# Mutating a Minibinder Against a DUF4031 Protein

The target is a DUF4031 domain-containing protein from Cyanophyceae.

Target sequence: MAICVDFLVLQYPKSKQVARCGNLWCHLFEDAGDVEALHEFAIAIGLKKKYFQSHRFLPHYDLTPTLRARALKAGAIEKSSAEIVRKARLENRNA

Starting minibinder: NKLSKSEKLRLVREIAEELEEAKKQEDSKILIKKFLKLIKRLAKIADAEKARYIVREHKKLVKSGKYSEAELATQMIHQVEQFIDELEDALEN

A model of the two together, with the target as the first chain:
Amino acid sequence: MAICVDFLVLQYPKSKQVARCGNLWCHLFEDAGDVEALHEFAIAIGLKKKYFQSHRFLPHYDLTPTLRARALKAGAIEKSSAEIVRKARLENRNA
Amino acid sequence: NKLSKSEKLRLVREIAEELEEAKKQEDSKILIKKFLKLIKRLAKIADAEKARYIVREHKKLVKSGKYSEAELATQMIHQVEQFIDELEDALEN
Repeated sequence: MAICVDFLVLQYPKSKQVARCGNLWCHLFEDAGDVEALHEFAIAIGLKKKYFQSHRFLPHYDLTPTLRARALKAGAIEKSSAEIVRKARLENRNA
Repeated sequence: NKLSKSEKLRLVREIAEELEEAKKQEDSKILIKKFLKLIKRLAKIADAEKARYIVREHKKLVKSGKYSEAELATQMIHQVEQFIDELEDALEN
């Protein structure tokens, strides 16, 4: 169980205001789905809980490159979210 | 688009399988070309606007001179994985 960051991807902006924040983002997540631990970590690195994204397979926060670096310094580890999402999606289909 | 959600989802999943084989490419330039083709195929299935955005912004990353070919190839792998995930999520719901 660990707080993780994945890798920067180009995000299609929801608005011109979001576009001004940059277009490279990654996810901050907890790899076993412990959302409360995720919230505590996110708040500790300067995120607000209102920025939480309740993706059904990957509860997460979106990080800019600056926040990604801060998360790593605060103890987050690098981990791809792709396999977690793929497995959860497959299990959901089989349920 | 004239395809059903079920047909679109099957096609996206076929591309996801091709992505796993394409990731084995060790030459960064060839890998990037393969992944750009995958994005264009995904655009024909769904969300052409987002696909065009990804291609346009990738070109800007290349022109910036800030990233090695290996870094751009790695970023492209994750980019296509994320795009496929978003398409599957939209098509499943």

All structures and binding effects described here are predicted by computation rather than measured in a laboratory.

## Q82->L

Problem: What happens when glutamine 82, on the binder's fourth helix, becomes leucine?

Solution: The mutant is predicted to bind worse, so the starting sequence remains the working design. Both side chains rest against target V9, and the loss has no clear local cause. Elsewhere, contacts form with target L24, while binder L61 leaves target L10.

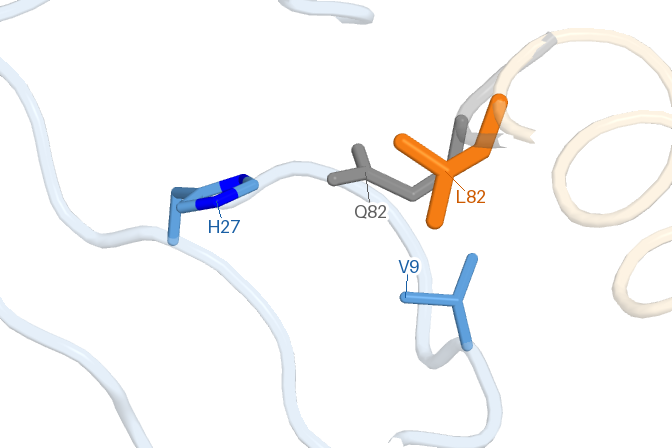
Q82->L is shown with target V9 and H27, the old side chain in gray, the new one in orange and target residues in blue. Only one of the repeated predictions is pictured each time, with dashes for its possible hydrogen bonds; the description keeps to bonds found in a majority of the models.

## E81->R

Problem: How does reversing the charge at binder position 81, also on helix 4, play out?

Solution: It comes out behind in the prediction. E81 lies against target A82, whereas arginine finds no lasting partner and the binder shifts. The target helix here carries R86, R89 and R93, so an added positive charge is plausibly repelled.

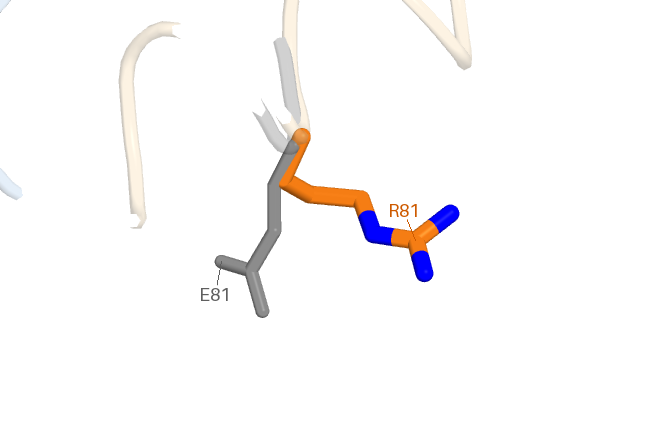
E81->R is shown with the old binder overlaid on the new pose.

## E88->L/E92->S

Problem: Suppose two glutamates late in helix 4 become leucine and serine. What follows?

Solution: Predicted binding is worse. Binder E88 touches target R89, and E92 forms salt bridges with target R56 and R89. Leucine makes no stable contact, and serine only grazes target R93. Removing acids beside arginines probably costs attraction, though neither mutation can be blamed individually.

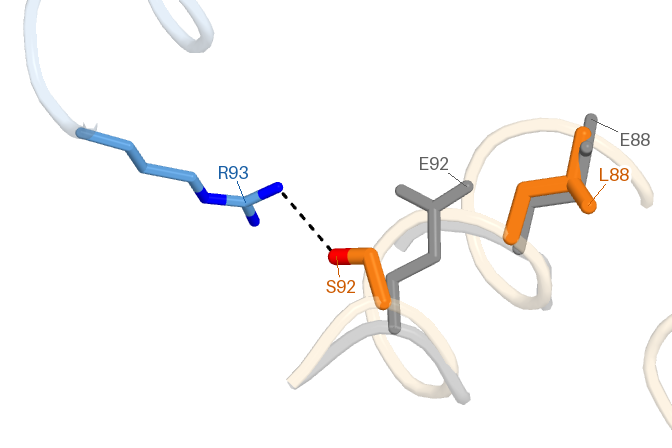
E88->L/E92->S appears beside target R93, with the old binder overlaid on the new pose.

## S6->A

Problem: Does it matter whether the binder has serine or alanine at position 6, on helix 1?

Solution: The prediction is essentially unchanged, and S6 stays. Neither residue holds a contact with the target, which may be why the hydroxyl makes little difference.

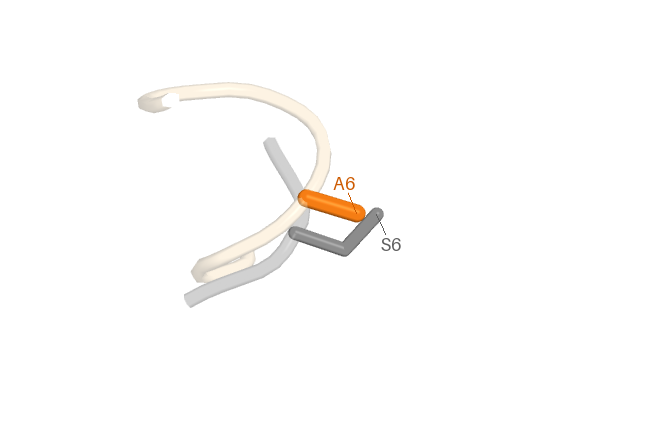
S6->A is shown with no target residue near enough to draw.

## Q79->M

Problem: What does methionine do in place of the similarly sized Q79 on helix 4?

Solution: This mutant falls far behind in the prediction. Both residues sit against target V9 and L10, but only glutamine hydrogen-bonds to the L10 backbone. Its amide appears important for satisfying a polar backbone amid nonpolar side chains. Binder Q75 picks up a bond to that backbone, evidently without making up the loss.

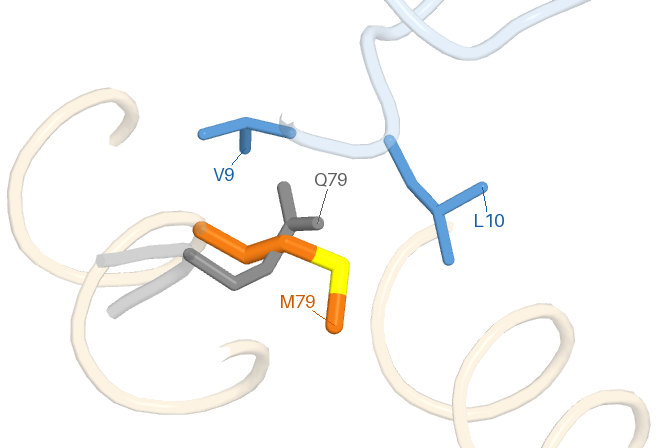
Q79->M is shown with target V9 and L10.

## E57->I/L61->M

Problem: On helix 3, how do isoleucine at 57 and methionine at 61 fare together?

Solution: The pair is predicted to bind far worse. Isoleucine keeps E57's contact with target L10 but cannot make its hydrogen bond to target N23. Methionine only brushes L10, which the original leucine rests against. Either loss could matter, and this mutant does not separate them.

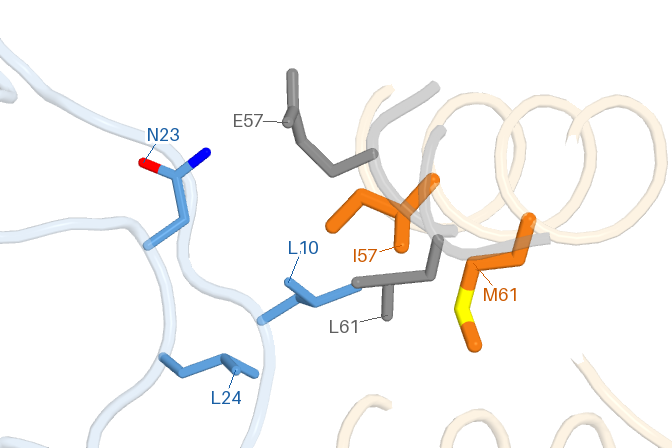
E57->I/L61->M is shown with target L10, N23 and L24.

## Q75->F

Problem: What if an aromatic ring replaces the glutamine at position 75 of helix 4?

Solution: The design comes out far behind in the prediction. Binder Q75 hydrogen-bonds to the backbone of target L8, while phenylalanine scarcely reaches that residue. The rigid ring seems to give up a polar bond without providing close packing in return.

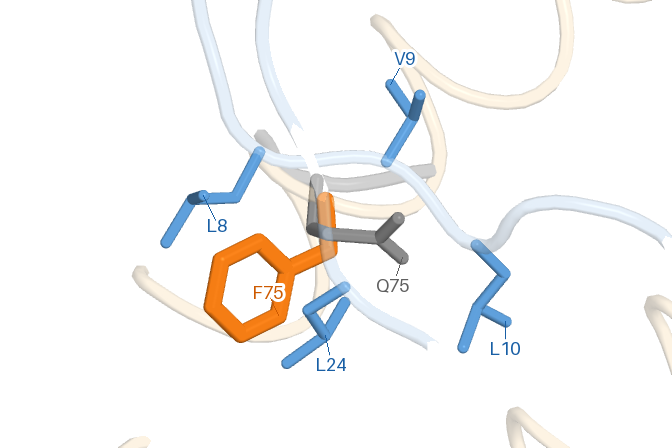
Q75->F appears with target L8, V9, L10 and L24.

## E92->D

Problem: Aspartate has glutamate's charge and one less methylene. What does that mean at position 92, near the binder's end?

Solution: It means worse predicted binding. E92 forms salt bridges with target R56 and R89, whereas D92 merely touches target R93. Binder D85 also loses its bonds to R89. Reach appears to matter here as well as charge.

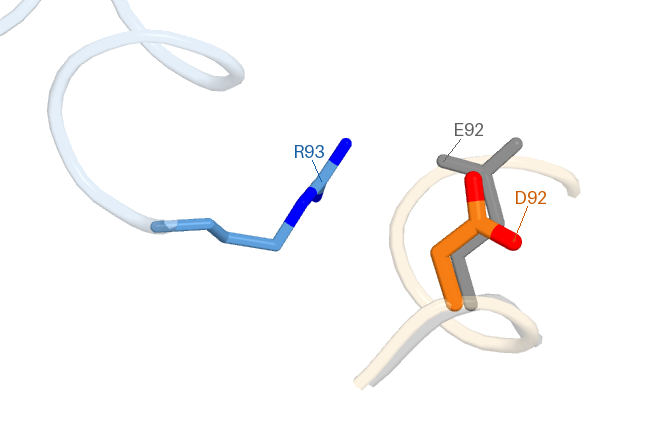
E92->D is shown near target R93, with the old binder overlaid on the new pose.

## Q82->L/D85->L

Problem: What comes of placing leucines at both 82 and 85, about a turn apart on helix 4?

Solution: The mutant is predicted to bind better and becomes the working design. Binder L82 keeps the contact with target V9. Position 85 trades a salt bridge and a backbone hydrogen bond with target R89 for packing against target A82, V85 and R86. Binder Y67 and T74 also gain contacts.

Since Q82->L alone comes out behind, D85->L makes the difference in this pair, although it is not tested by itself. Leucine probably suits the nonpolar patch formed by alanine, valine and the hydrocarbon stem of arginine.

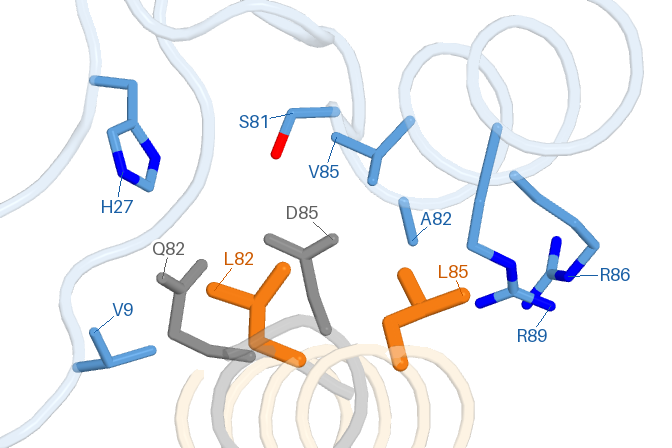
Q82->L/D85->L is shown with target residues including V9, A82, V85, R86 and R89.

## E88->Y

Problem: With both leucines in place, what does tyrosine do at position 88 of helix 4?

Solution: The two designs are about level in the prediction, so E88 stays. Its salt bridge with target R89 gives way to tyrosine packing against the same arginine, and binder E81 gains a salt bridge with target R86. These changes may offset each other.

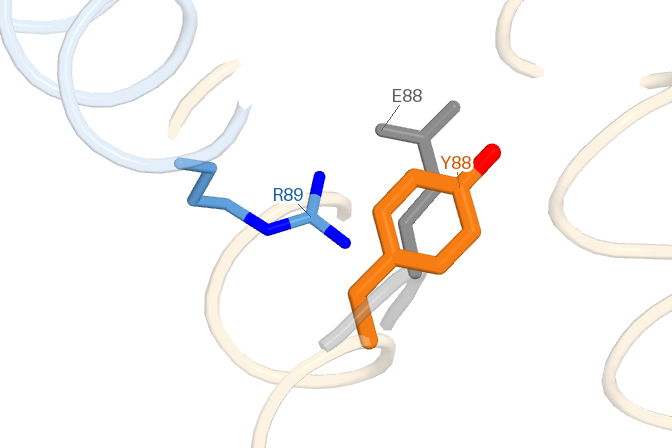
E88->Y is shown beside target R89.

## E81->D

Problem: How does the working design respond to a shorter acid at position 81 of helix 4?

Solution: This mutant comes out ahead in the prediction, and D81 joins the leucines in the working design. Aspartate preserves the contact with target A82 and adds a salt bridge to target R86, although binder D89 loses its bridge to target R56. Together with E81->R, this suggests that the site favors a well-placed negative charge.

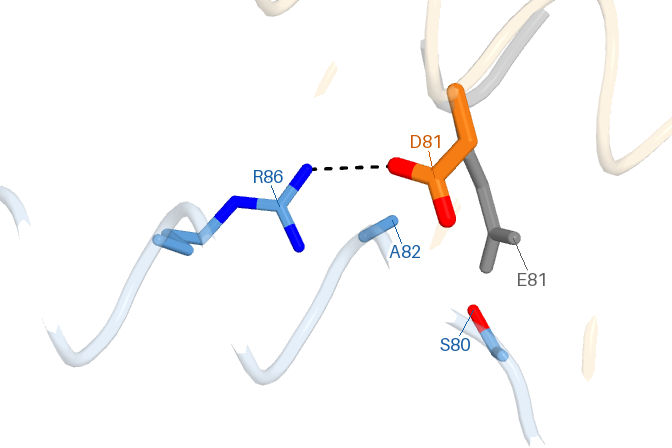
E81->D appears with target S80, A82 and R86.

## Q75->M

Problem: What is the effect of methionine at position 75 of helix 4?

Solution: Predicted binding hardly moves, and Q75 stays. In the current working design, glutamine lies against target L8 without its earlier backbone bond, and methionine does likewise. A flexible, unbranched chain seems sufficient for that contact.

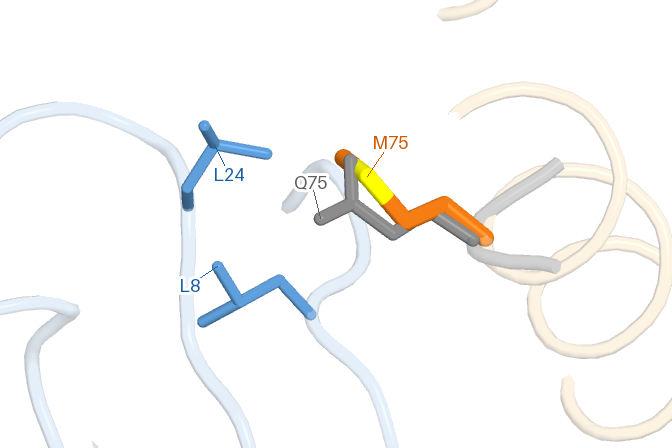
Q75->M is shown with target L8 and L24.

## K59->E/Q75->M

Problem: What if that methionine is combined with a charge reversal at 59, on helix 3?

Solution: The prediction is again roughly a tie, and neither mutation is kept. Binder position 59 has no lasting target contact with either charge. M75 touches target L8 and now L24, while binder Y53 loses its hydrogen bond to the backbone of target Q11, with little net effect.

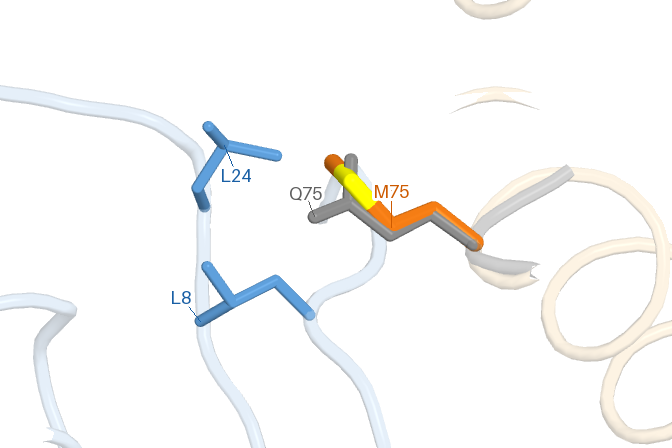
The Q75->M mutation of this pair is shown with target L8 and L24.

## Q75->I/E88->Q

Problem: How do isoleucine at 75 and glutamine at 88, both on helix 4, compare with the working design?

Solution: They are predicted to make binding far worse. Isoleucine still touches target L8, but binder Y67 loses its contact there. At 88, the salt bridge to target R89 becomes a hydrogen bond. Isoleucine's branching or the lost charge could contribute, although E88->Y removes the same charge without a penalty. The contacts do not fully explain so large a drop.

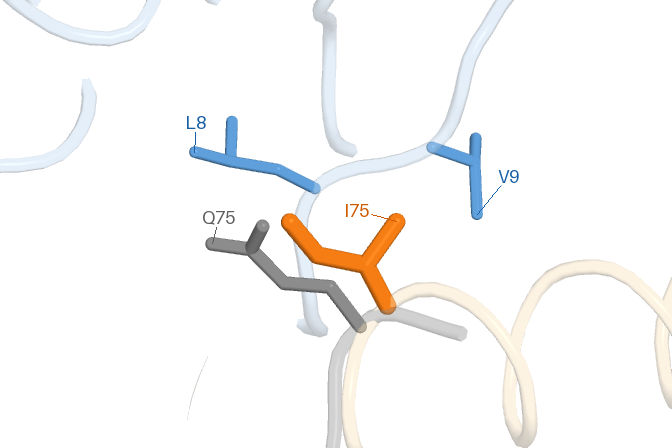
The Q75->I mutation of this pair is shown with target L8 and V9.

## D89->E/A90->F

Problem: Late in helix 4, what do a longer acid at 89 and a phenylalanine at 90 change?

Solution: They leave predicted binding about where it is and are not carried forward. Binder D89 only skims target R89, and glutamate makes similarly faint contact with target H55, F57 and R89. Neither alanine nor phenylalanine at 90 settles against the target.

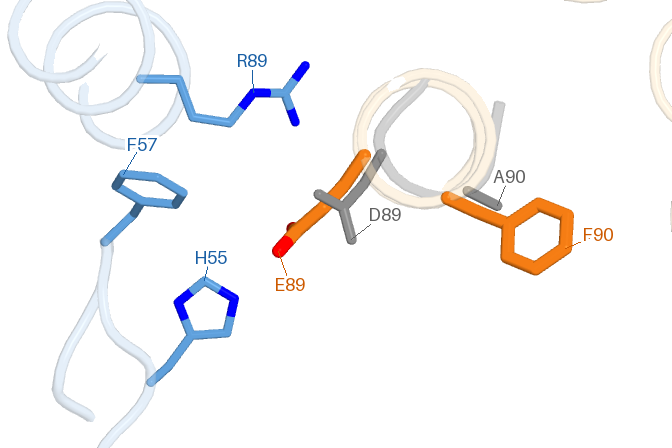
D89->E/A90->F appears with target H55, F57 and R89.

## K2->N

Problem: What happens when lysine 2, in the binder's opening loop, becomes asparagine?

Solution: The mutant comes out behind in the prediction, so K2 stays. Neither residue engages the target steadily. The salt bridge from binder D81 to target R86 disappears, as does binder Y67's contact with target L8, but how position 2 would cause this is unclear.

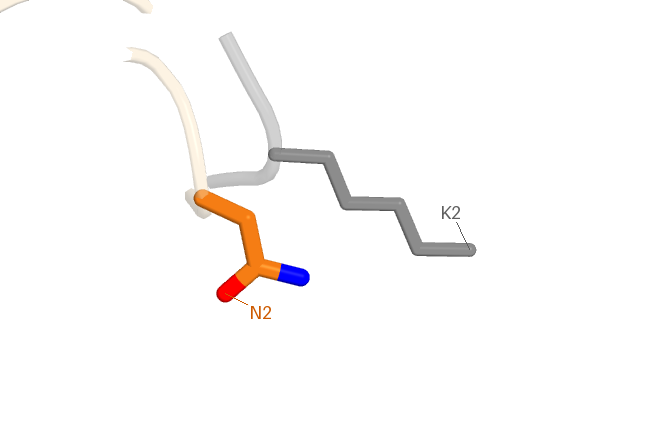
K2->N is shown with no target residue near enough to draw.

## What the target wants from a binder

The best design overall carries E81->D/Q82->L/D85->L. It is predicted to bind better than the start, with a confidently modelled interface.

Final sequence: NKLSKSEKLRLVREIAEELEEAKKQEDSKILIKKFLKLIKRLAKIADAEKARYIVREHKKLVKSGKYSEAELATQMIHQVDLFILELEDALEN

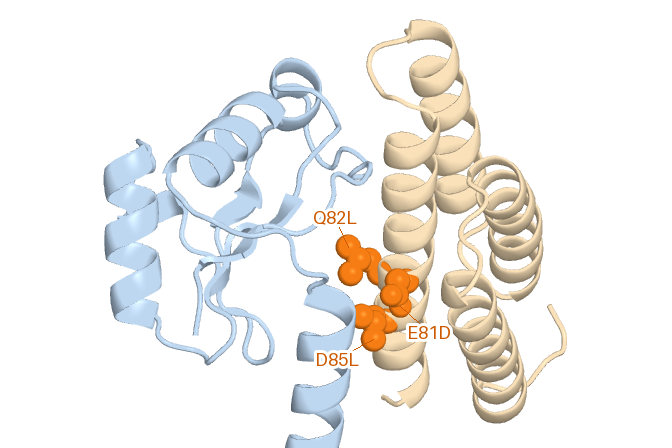
The final complex shows the target in pale blue and the binder in pale orange, with side chains that differ from the start as orange spheres.

Along the target loop from D6 to P13, the predictions favor packing combined with hydrogen bonds. The clearest case is binder Q79, whose amide bonds to the backbone of target L10. Binder E57, which bonds to target N23, is best kept together with L61. Binder position 75 accepts flexible, unbranched glutamine or methionine. Binder E49, Y53 and H78 also pack and bond along this loop, though no mutant tests them.

Against the target's arginine-rich helix, the predictions favor leucine at binder position 85, tested alongside L82, flanked by acids of suitable length: a short aspartate at 81 for target R86, and a longer glutamate at 92 for target R89 and R93. Binder position 88 can meet R89 with either glutamate or tyrosine.

The predictions argue against methionine at binder position 79, arginine at 81, aspartate at 92, phenylalanine at 75, and L82 without L85. They also disfavor E57->I/L61->M, Q75->I/E88->Q and E88->L/E92->S as pairs. The mutations tried away from the interface bring no predicted gain, and K2->N carries a predicted cost.